The target is a HIT domain-containing protein.

Target sequence: MTLFSKIVAGEIPSYRCAENEEFYAFLDISPLSQGHTLVIPKREEDYFFDLTDEELSRMMVFTKRVARAIKTAFPCLKVGMAVLGLEVNHAHIHLVPMKTEGDMDFRKEKLQLSAEEMQQTAHKILTTFEAEK

Starting nanobody binder, numbered sequentially along its chain: EVQLVESGGGLVQAGGSLRLSCVASGITLKNRILAWYRQPPGNERDWVATIINSNLSYADSVKGRFTVSRDNAKNTLYLQMNSLEPEDTATYYCWDNRDDIWGQGTLVTVSS

Backbone model:
């Protein structure tokens, strides 16, 4: 079981931002900016591009909804998107609120947010995501 | 061959302290996502703590009492356990996220 499968199972706590039957979204605990969110399939798959066409299509629609919730919840110019995948062997999309392109520099020093700040951030995104029905 | 070896377990009285070590071979622990788990007698394995870069996360039951750390020069993950309670009695395992590898475990017994 991957780290992210353990998070989906509730074994390791996370800051939940959005969820449906197939996908889970939660805050990156080493964020590039406030609201940096990861979107994952609940089905354990290592390589993002080994997901089926149907899974990718549904995942992208879910990701779009999450990105809209992030943008509504936090002032940013745009939400950046990236797939890397070398640190955790579980397919995931990074969604990063950007004010500049430098906000997407994965080599930069990460933010240190308190548990309270993380909880409030995730709650704001989740509330916004759920209001879109 | 990749191996994680826990040590430092033993018998300790309630209120006492222990420091567990997890020494890695065949991999370098720097920049890895690592965790401590524990399995109480007759129970399932429970998550205790995770280290991701400089970010540390703890189960509510151990917050303020346990501290996870990594010494990259010694290729070792540590768990400092303070103010131990009988409920902390378990076999403690370290886990490496990237290769999904577990150590053999080290037994901690906390007596009343």
């Amino acid at each position: 079981m991957t780290l992210f499968s353990k998070i989906v199972a509730g074994e390791i706590p996370s800051y939940r931002c959005a969820e449906n039957e197939e996908f889970y979204a939660f805050l990156d605990i080493s964020p590039l900016s406030q609201g940096h969110t990861l979107v994952i399939p609940k089905r354990e798959e290592d390589y993002f591009f080994d997901l089926t066409d149907e899974e990718l299509s549904r995942m992208m629609v879910f990701t779009k909804r999450v990105a809209r919730a992030i943008k509504t919840a936090f002032p940013c110019l745009k939400v950046g998107m990236a797939v890397l995948g070398l640190e955790v062997n579980h397919a995931h999309i990074h969604l990063v609120p950007m004010k500049t392109e430098g906000d997407m520099d994965f080599r930069k020093e990460k933010l240190q947010l308190s548990a309270e700040e993380m909880q409030q951030t995730a709650h704001k995104i989740l509330t916004t995501f759920e209001a879109e029905k | 061959e990749v191996q994680l070896v826990e040590s430092g377990g033993g018998l300790v009285q309630a209120g006492g302290s222990l420091r567990l070590s997890c020494v890695a071979s065949g991999i370098t622990l720097k920049n890895r996502i690592l965790a401590w788990y524990r399995q109480p007698p007759g129970n399932e394995r429970d998550w205790v703590a995770t280290i991701i870069n400089s970010n540390l996360s703890y189960a509510d039951s151990v917050k303020g009492r346990f501290t996870v750390s990594r010494d990259n020069a010694k290729n070792t993950l540590y768990l400092q356990m303070n103010s131990l309670e009988p409920e902390d009695t378990a076999t403690y395992y370290c886990w490496d996220n990237r290769d999904d590898i577990w150590g053999q475990g080290t037994l901690v017994t906390v007596s009343s």

All structures and effects on binding here are computed estimates, untested by experiment.

## Ile33 to alanine

Which way does binding move with alanine in place of Ile33, in the binder's CDR1?

Prediction: Downward; binding deteriorates. Ile33 rests against the target's Leu3 and Glu87, whereas the alanine mutant cannot be placed reliably on the target. A methyl group is probably too small to cover Leu3. The starting design remains the running best.

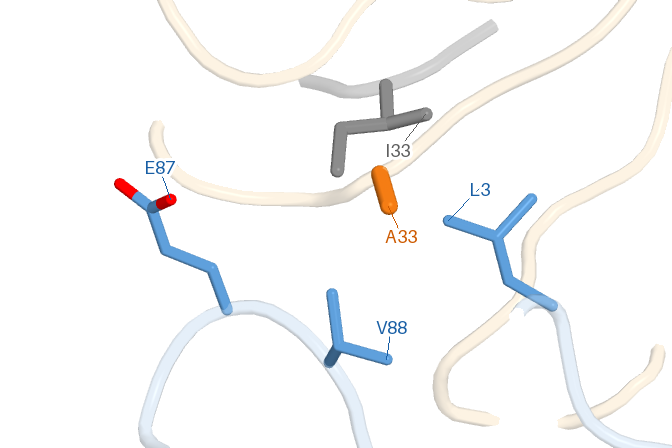
Alanine in place of Ile33 near target Leu3, Glu87 and Val88, with the old side chain gray, the new one orange and target residues blue. Dashes in these pictures mark polar contacts in a single prediction; the text follows the consensus of the predictions, so the two can differ.

## Ile52 to asparagine

Before I order asparagine in place of Ile52 in CDR2, does it hurt binding?

Prediction: Yes, binding suffers. Ile52 lies against the target's Ile29, and with asparagine no dependable binding arrangement emerges. The short, polar amide may give up a hydrophobic contact without reaching a new partner. Isoleucine stays.

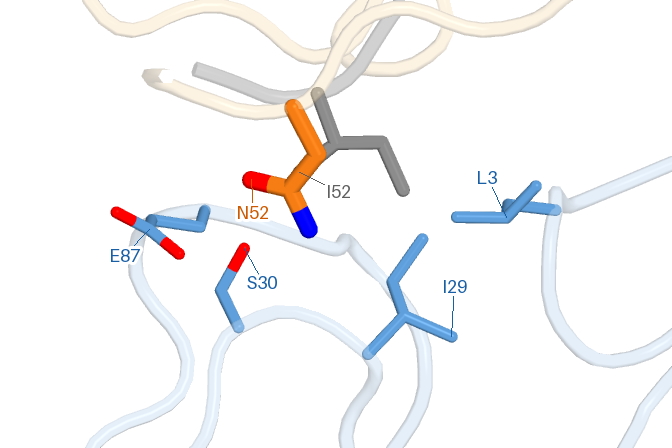
Asparagine in place of Ile52, with target Leu3, Ile29, Ser30 and Glu87.

## Asn31 to alanine

Up, down or flat: how does alanine in place of Asn31 in CDR1 affect binding?

Prediction: Flat. Asn31 only grazes the target's Glu87, and alanine makes no lasting contact, so there appears to be little to lose. The running best is unchanged.

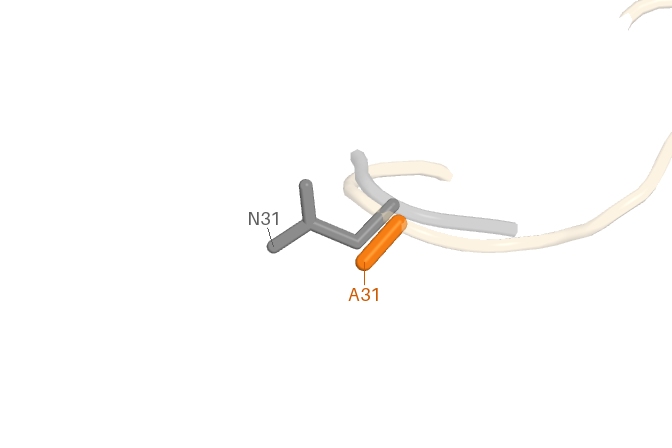
Alanine in place of Asn31, with no target residue near enough to draw.

## Ile52 to lysine

Does lysine in place of Ile52 in CDR2 weaken or strengthen the binder's grip?

Prediction: It strengthens it greatly. Lysine keeps the contact with the target's Ile29, adds Ser30, and forms salt bridges with Asp28 and Glu87. Its long hydrocarbon stem seems to do isoleucine's job while delivering a positive charge to acidic partners.

Nearby, binder Asn53 gains a hydrogen bond to target Ser30, the binder's Ser54 backbone to Gln112, and binder Asn55 to the Leu111 backbone. Binder Asn97 and Asp100 lose their bonds to the backbones of target Leu3 and Met1. This mutant becomes the running best.

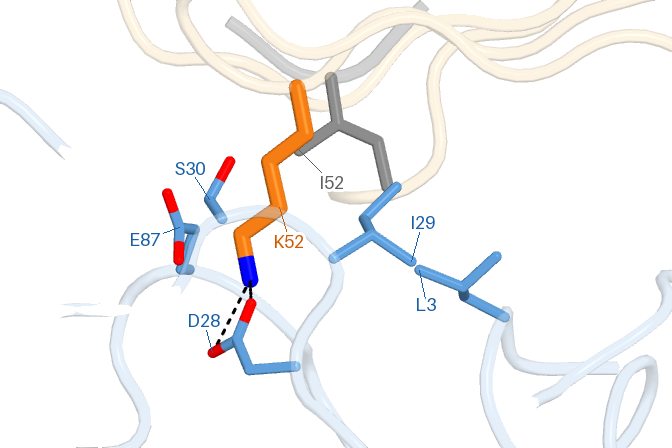
Lysine in place of Ile52, with target Leu3, Asp28, Ile29, Ser30 and Glu87.

## Asn97 to aspartate

In which direction does aspartate in place of Asn97, in CDR3, shift binding?

Prediction: Sharply downward. Both side chains touch the target's Leu3, but aspartate trades a hydrogen bond to the Glu87 backbone for one to the Leu3 backbone. It lacks asparagine's donor group and brings negative charge near Glu87, either of which could explain the loss. Asparagine stays.

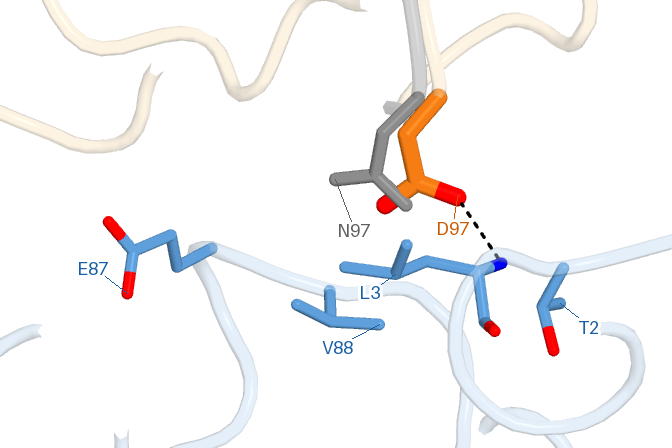
Aspartate in place of Asn97, with target Thr2, Leu3, Glu87 and Val88.

## Asn97 to tyrosine

Would ordering tyrosine in place of Asn97 cost me any binding?

Prediction: Yes, a great deal. Asparagine fits against the target's Leu3 while bonding to the Glu87 backbone; with tyrosine, the binder's placement becomes uncertain. The ring may be too bulky here. The mutation is dropped.

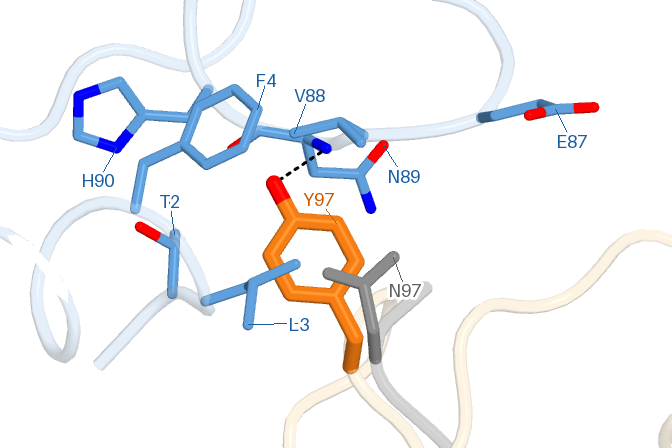
Tyrosine in place of Asn97, with target Thr2, Leu3, Phe4, Glu87, Val88, Asn89 and His90.

## Ile33 to tryptophan

Is binding up, down or flat with tryptophan in place of Ile33 in CDR1?

Prediction: Far down. In the running best, Ile33 contacts the target's Leu3, and tryptophan extends this to Ile29 and Val88. The added contacts do not explain the decline, though the large ring might strain the surrounding fit. Isoleucine stays.

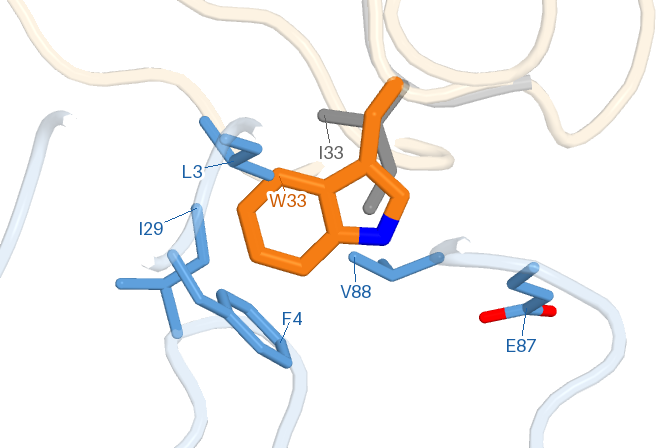
Tryptophan in place of Ile33, with target Leu3, Phe4, Ile29, Glu87 and Val88.

## Ile33 to valine

Could you tell me whether valine in place of Ile33 loosens or tightens the grip?

Prediction: It loosens it considerably. Valine is just one carbon smaller than the isoleucine touching target Leu3, yet it yields no trustworthy model of the complex. Together with alanine and tryptophan, this suggests a narrow tolerance for size and shape. The running best stands.

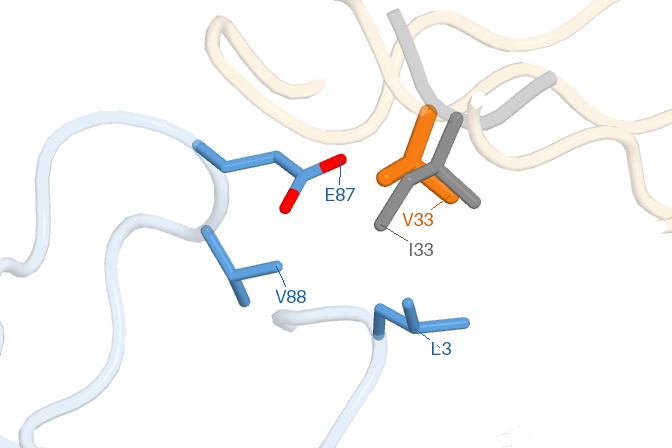
Valine in place of Ile33, with target Leu3, Glu87 and Val88.

## Ser54 to arginine

Which way does binding go with arginine in place of Ser54 in CDR2?

Prediction: Downward. Arginine preserves the hydrogen bond from this position's backbone to the target's Gln112 and adds a salt bridge with Glu109. These contacts leave the loss unexplained; an exposed salt bridge may not repay the cost of immobilizing a long side chain. Serine stays.

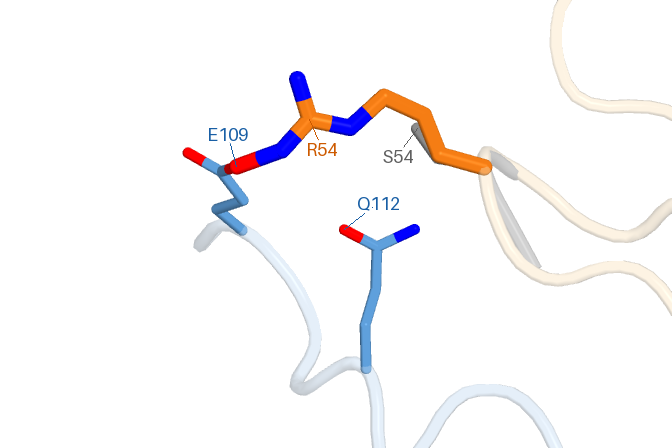
Arginine in place of Ser54, with target Glu109 and Gln112.

## Lys52 to threonine

Before threonine in place of Lys52 goes on the order sheet, does it harm binding?

Prediction: Yes, severely. The salt bridges to target Asp28 and Glu87 disappear, and threonine merely brushes Ile29 and Ser30. Binder Asn53 and Asn55 also lose their hold on Ser30.

Binder Ser54 picks up a hydrogen bond to that serine, and binder Asn97 and Asp100 regain theirs to the target's Leu3 and Met1 backbones, apparently without compensating. Like asparagine, threonine probably lacks the necessary reach and charge. Lysine stays.

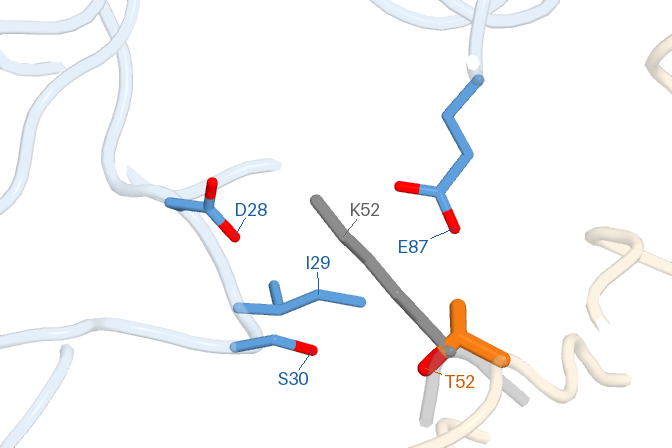
Threonine in place of Lys52, with target Asp28, Ile29, Ser30 and Glu87.

## Asn53 to glutamine

Up, down or flat for glutamine in place of Asn53 in CDR2?

Prediction: Down. Asn53 hydrogen-bonds to the target's Ser30, while glutamine leans on Lys110 instead. The extra methylene likely carries the amide out of bonding position. The mutation is not kept.

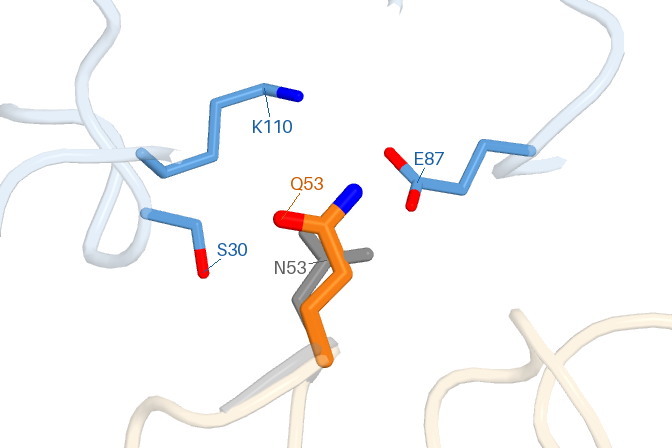
Glutamine in place of Asn53, with target Ser30, Glu87 and Lys110.

## Arg98 to serine

Is the grip weaker or stronger with serine in place of Arg98 in CDR3?

Prediction: Much weaker. Arg98 bonds to the target's Asn89 through its backbone, which serine could also do, yet this mutant finds no convincing position on the target. That bond alone cannot explain the result; length or positive charge may matter. The running best keeps arginine.

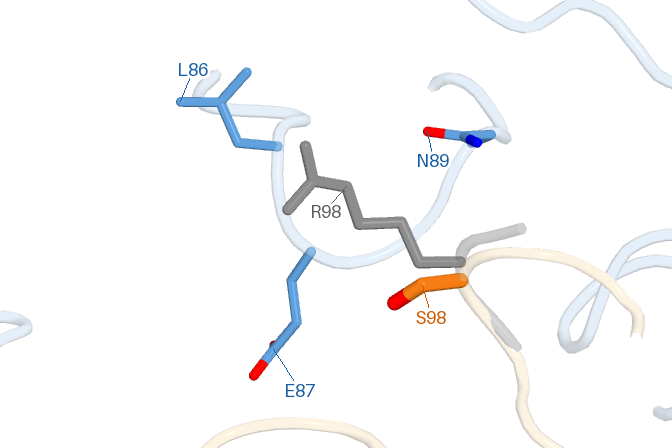
Serine in place of Arg98, with target Leu86, Glu87 and Asn89.

## Arg98 to lysine

In which direction does binding change with lysine in place of Arg98?

Prediction: Upward; binding improves. The backbone bond to the target's Asn89 remains, and lysine adds hydrogen bonds to Asn89 and the Leu86 backbone. It retains length and charge, and its compact tip may fit this loop better than arginine's broad one. This mutant, which also carries Lys52, becomes the running best.

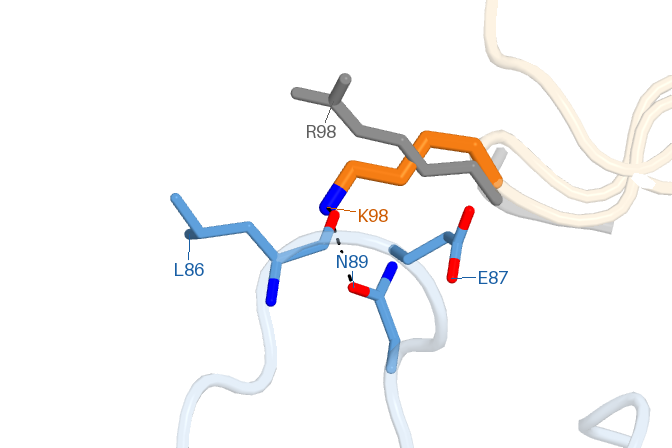
Lysine in place of Arg98, with target Leu86, Glu87 and Asn89.

## Ser57 to glutamine

If I order glutamine in place of Ser57 in CDR2, does binding suffer?

Prediction: No, it actually benefits. Serine scarcely reaches the target's Ile29, whereas glutamine settles against it and hydrogen-bonds to the Pro13 backbone. The longer side chain appears to span a gap. Gln57 joins Lys52 and Lys98 in the running best.

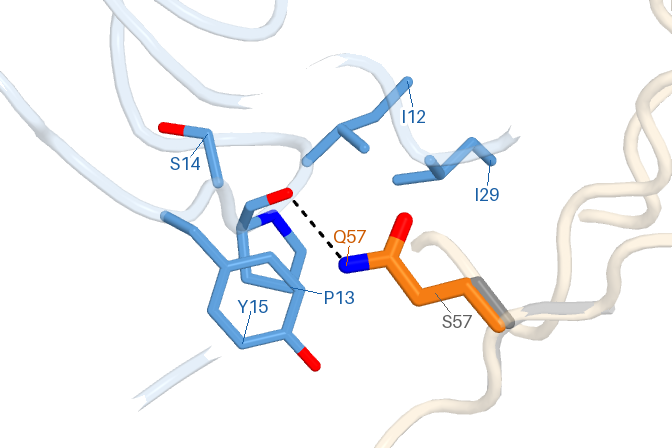
Glutamine in place of Ser57, with target Ile12, Pro13, Ser14, Tyr15 and Ile29.

## Asn55 to tyrosine

Does tyrosine in place of Asn55 in CDR2 leave binding up, down or flat?

Prediction: Steeply down. Asn55 nestles against the target's Ile29 and Ser30, hydrogen-bonding to Ser30 and the backbones of Ile29 and Leu111. Tyrosine retains only the packing against Ile29.

Binder Asn53 and Ser54 also lose their bonds to target Ser30 and Gln112, and binder Gln57 slips off Ile29, although binder Ile33 gains contact with target Glu87. The ring probably disrupts a network built around the small amide. Asparagine stays.

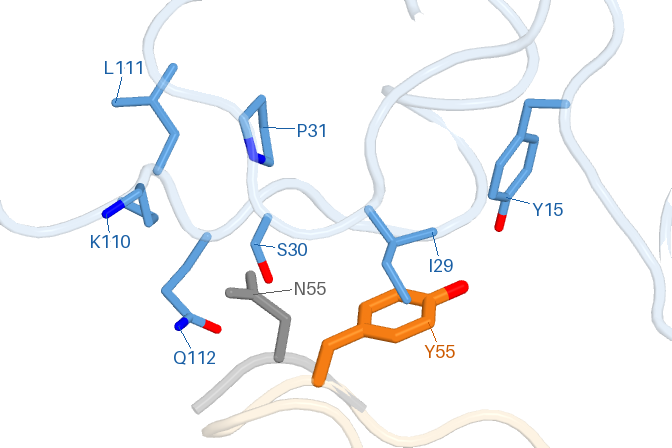
Tyrosine in place of Asn55, with target Tyr15, Ile29, Ser30, Pro31, Lys110, Leu111 and Gln112.

## What this target wants

The best design overall carries lysine in place of Ile52, glutamine in place of Ser57 and lysine in place of Arg98. It is predicted to bind far better than the start, with a confidently modeled interface.

Final sequence: EVQLVESGGGLVQAGGSLRLSCVASGITLKNRILAWYRQPPGNERDWVATIKNSNLQYADSVKGRFTVSRDNAKNTLYLQMNSLEPEDTATYYCWDNKDDIWGQGTLVTVSS

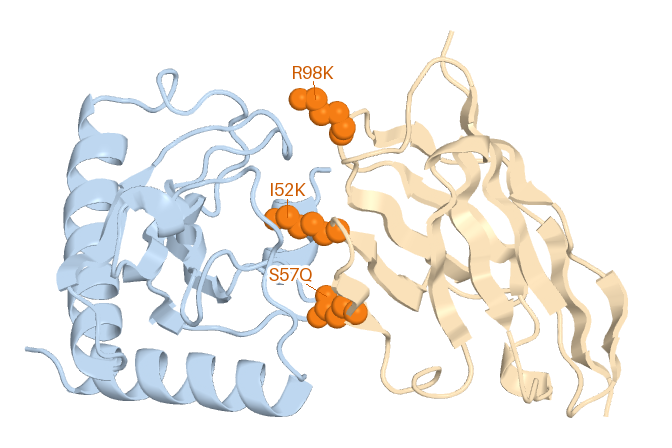
The final complex, with the target pale blue, the binder pale orange and the changed side chains as orange spheres.

The predictions favor lysine at binder position 52, lying along target Ile29 and Ser30 and pairing with Asp28; its bridge to Glu87 is absent from the final model. They also favor lysine at 98, bonding to the target's Leu86 backbone and Asn89, and glutamine at 57, reaching Pro13 and Ile29.

Around these, they favor keeping the binder's Asn53, Ser54 and Asn55 as small hydrogen-bonding partners for target Ile29, Ser30, Leu111 and Gln112. The target's Leu3 is best met by isoleucine at 33 and a neutral asparagine at 97, which also bonds to the Glu87 backbone. The rest of the interface is aromatic and was never varied: binder Tyr37 on target Glu11, Trp47 on Ile12 and Pro13, and Trp95 on Leu3 and Lys6.

The predictions argue against short polar residues at binder positions 52 and 98, large rings at 33, 55 and 97, shrinking 33, negative charge at 97, and lengthening 53 or 54. An extra contact or salt bridge does not by itself ensure better predicted binding.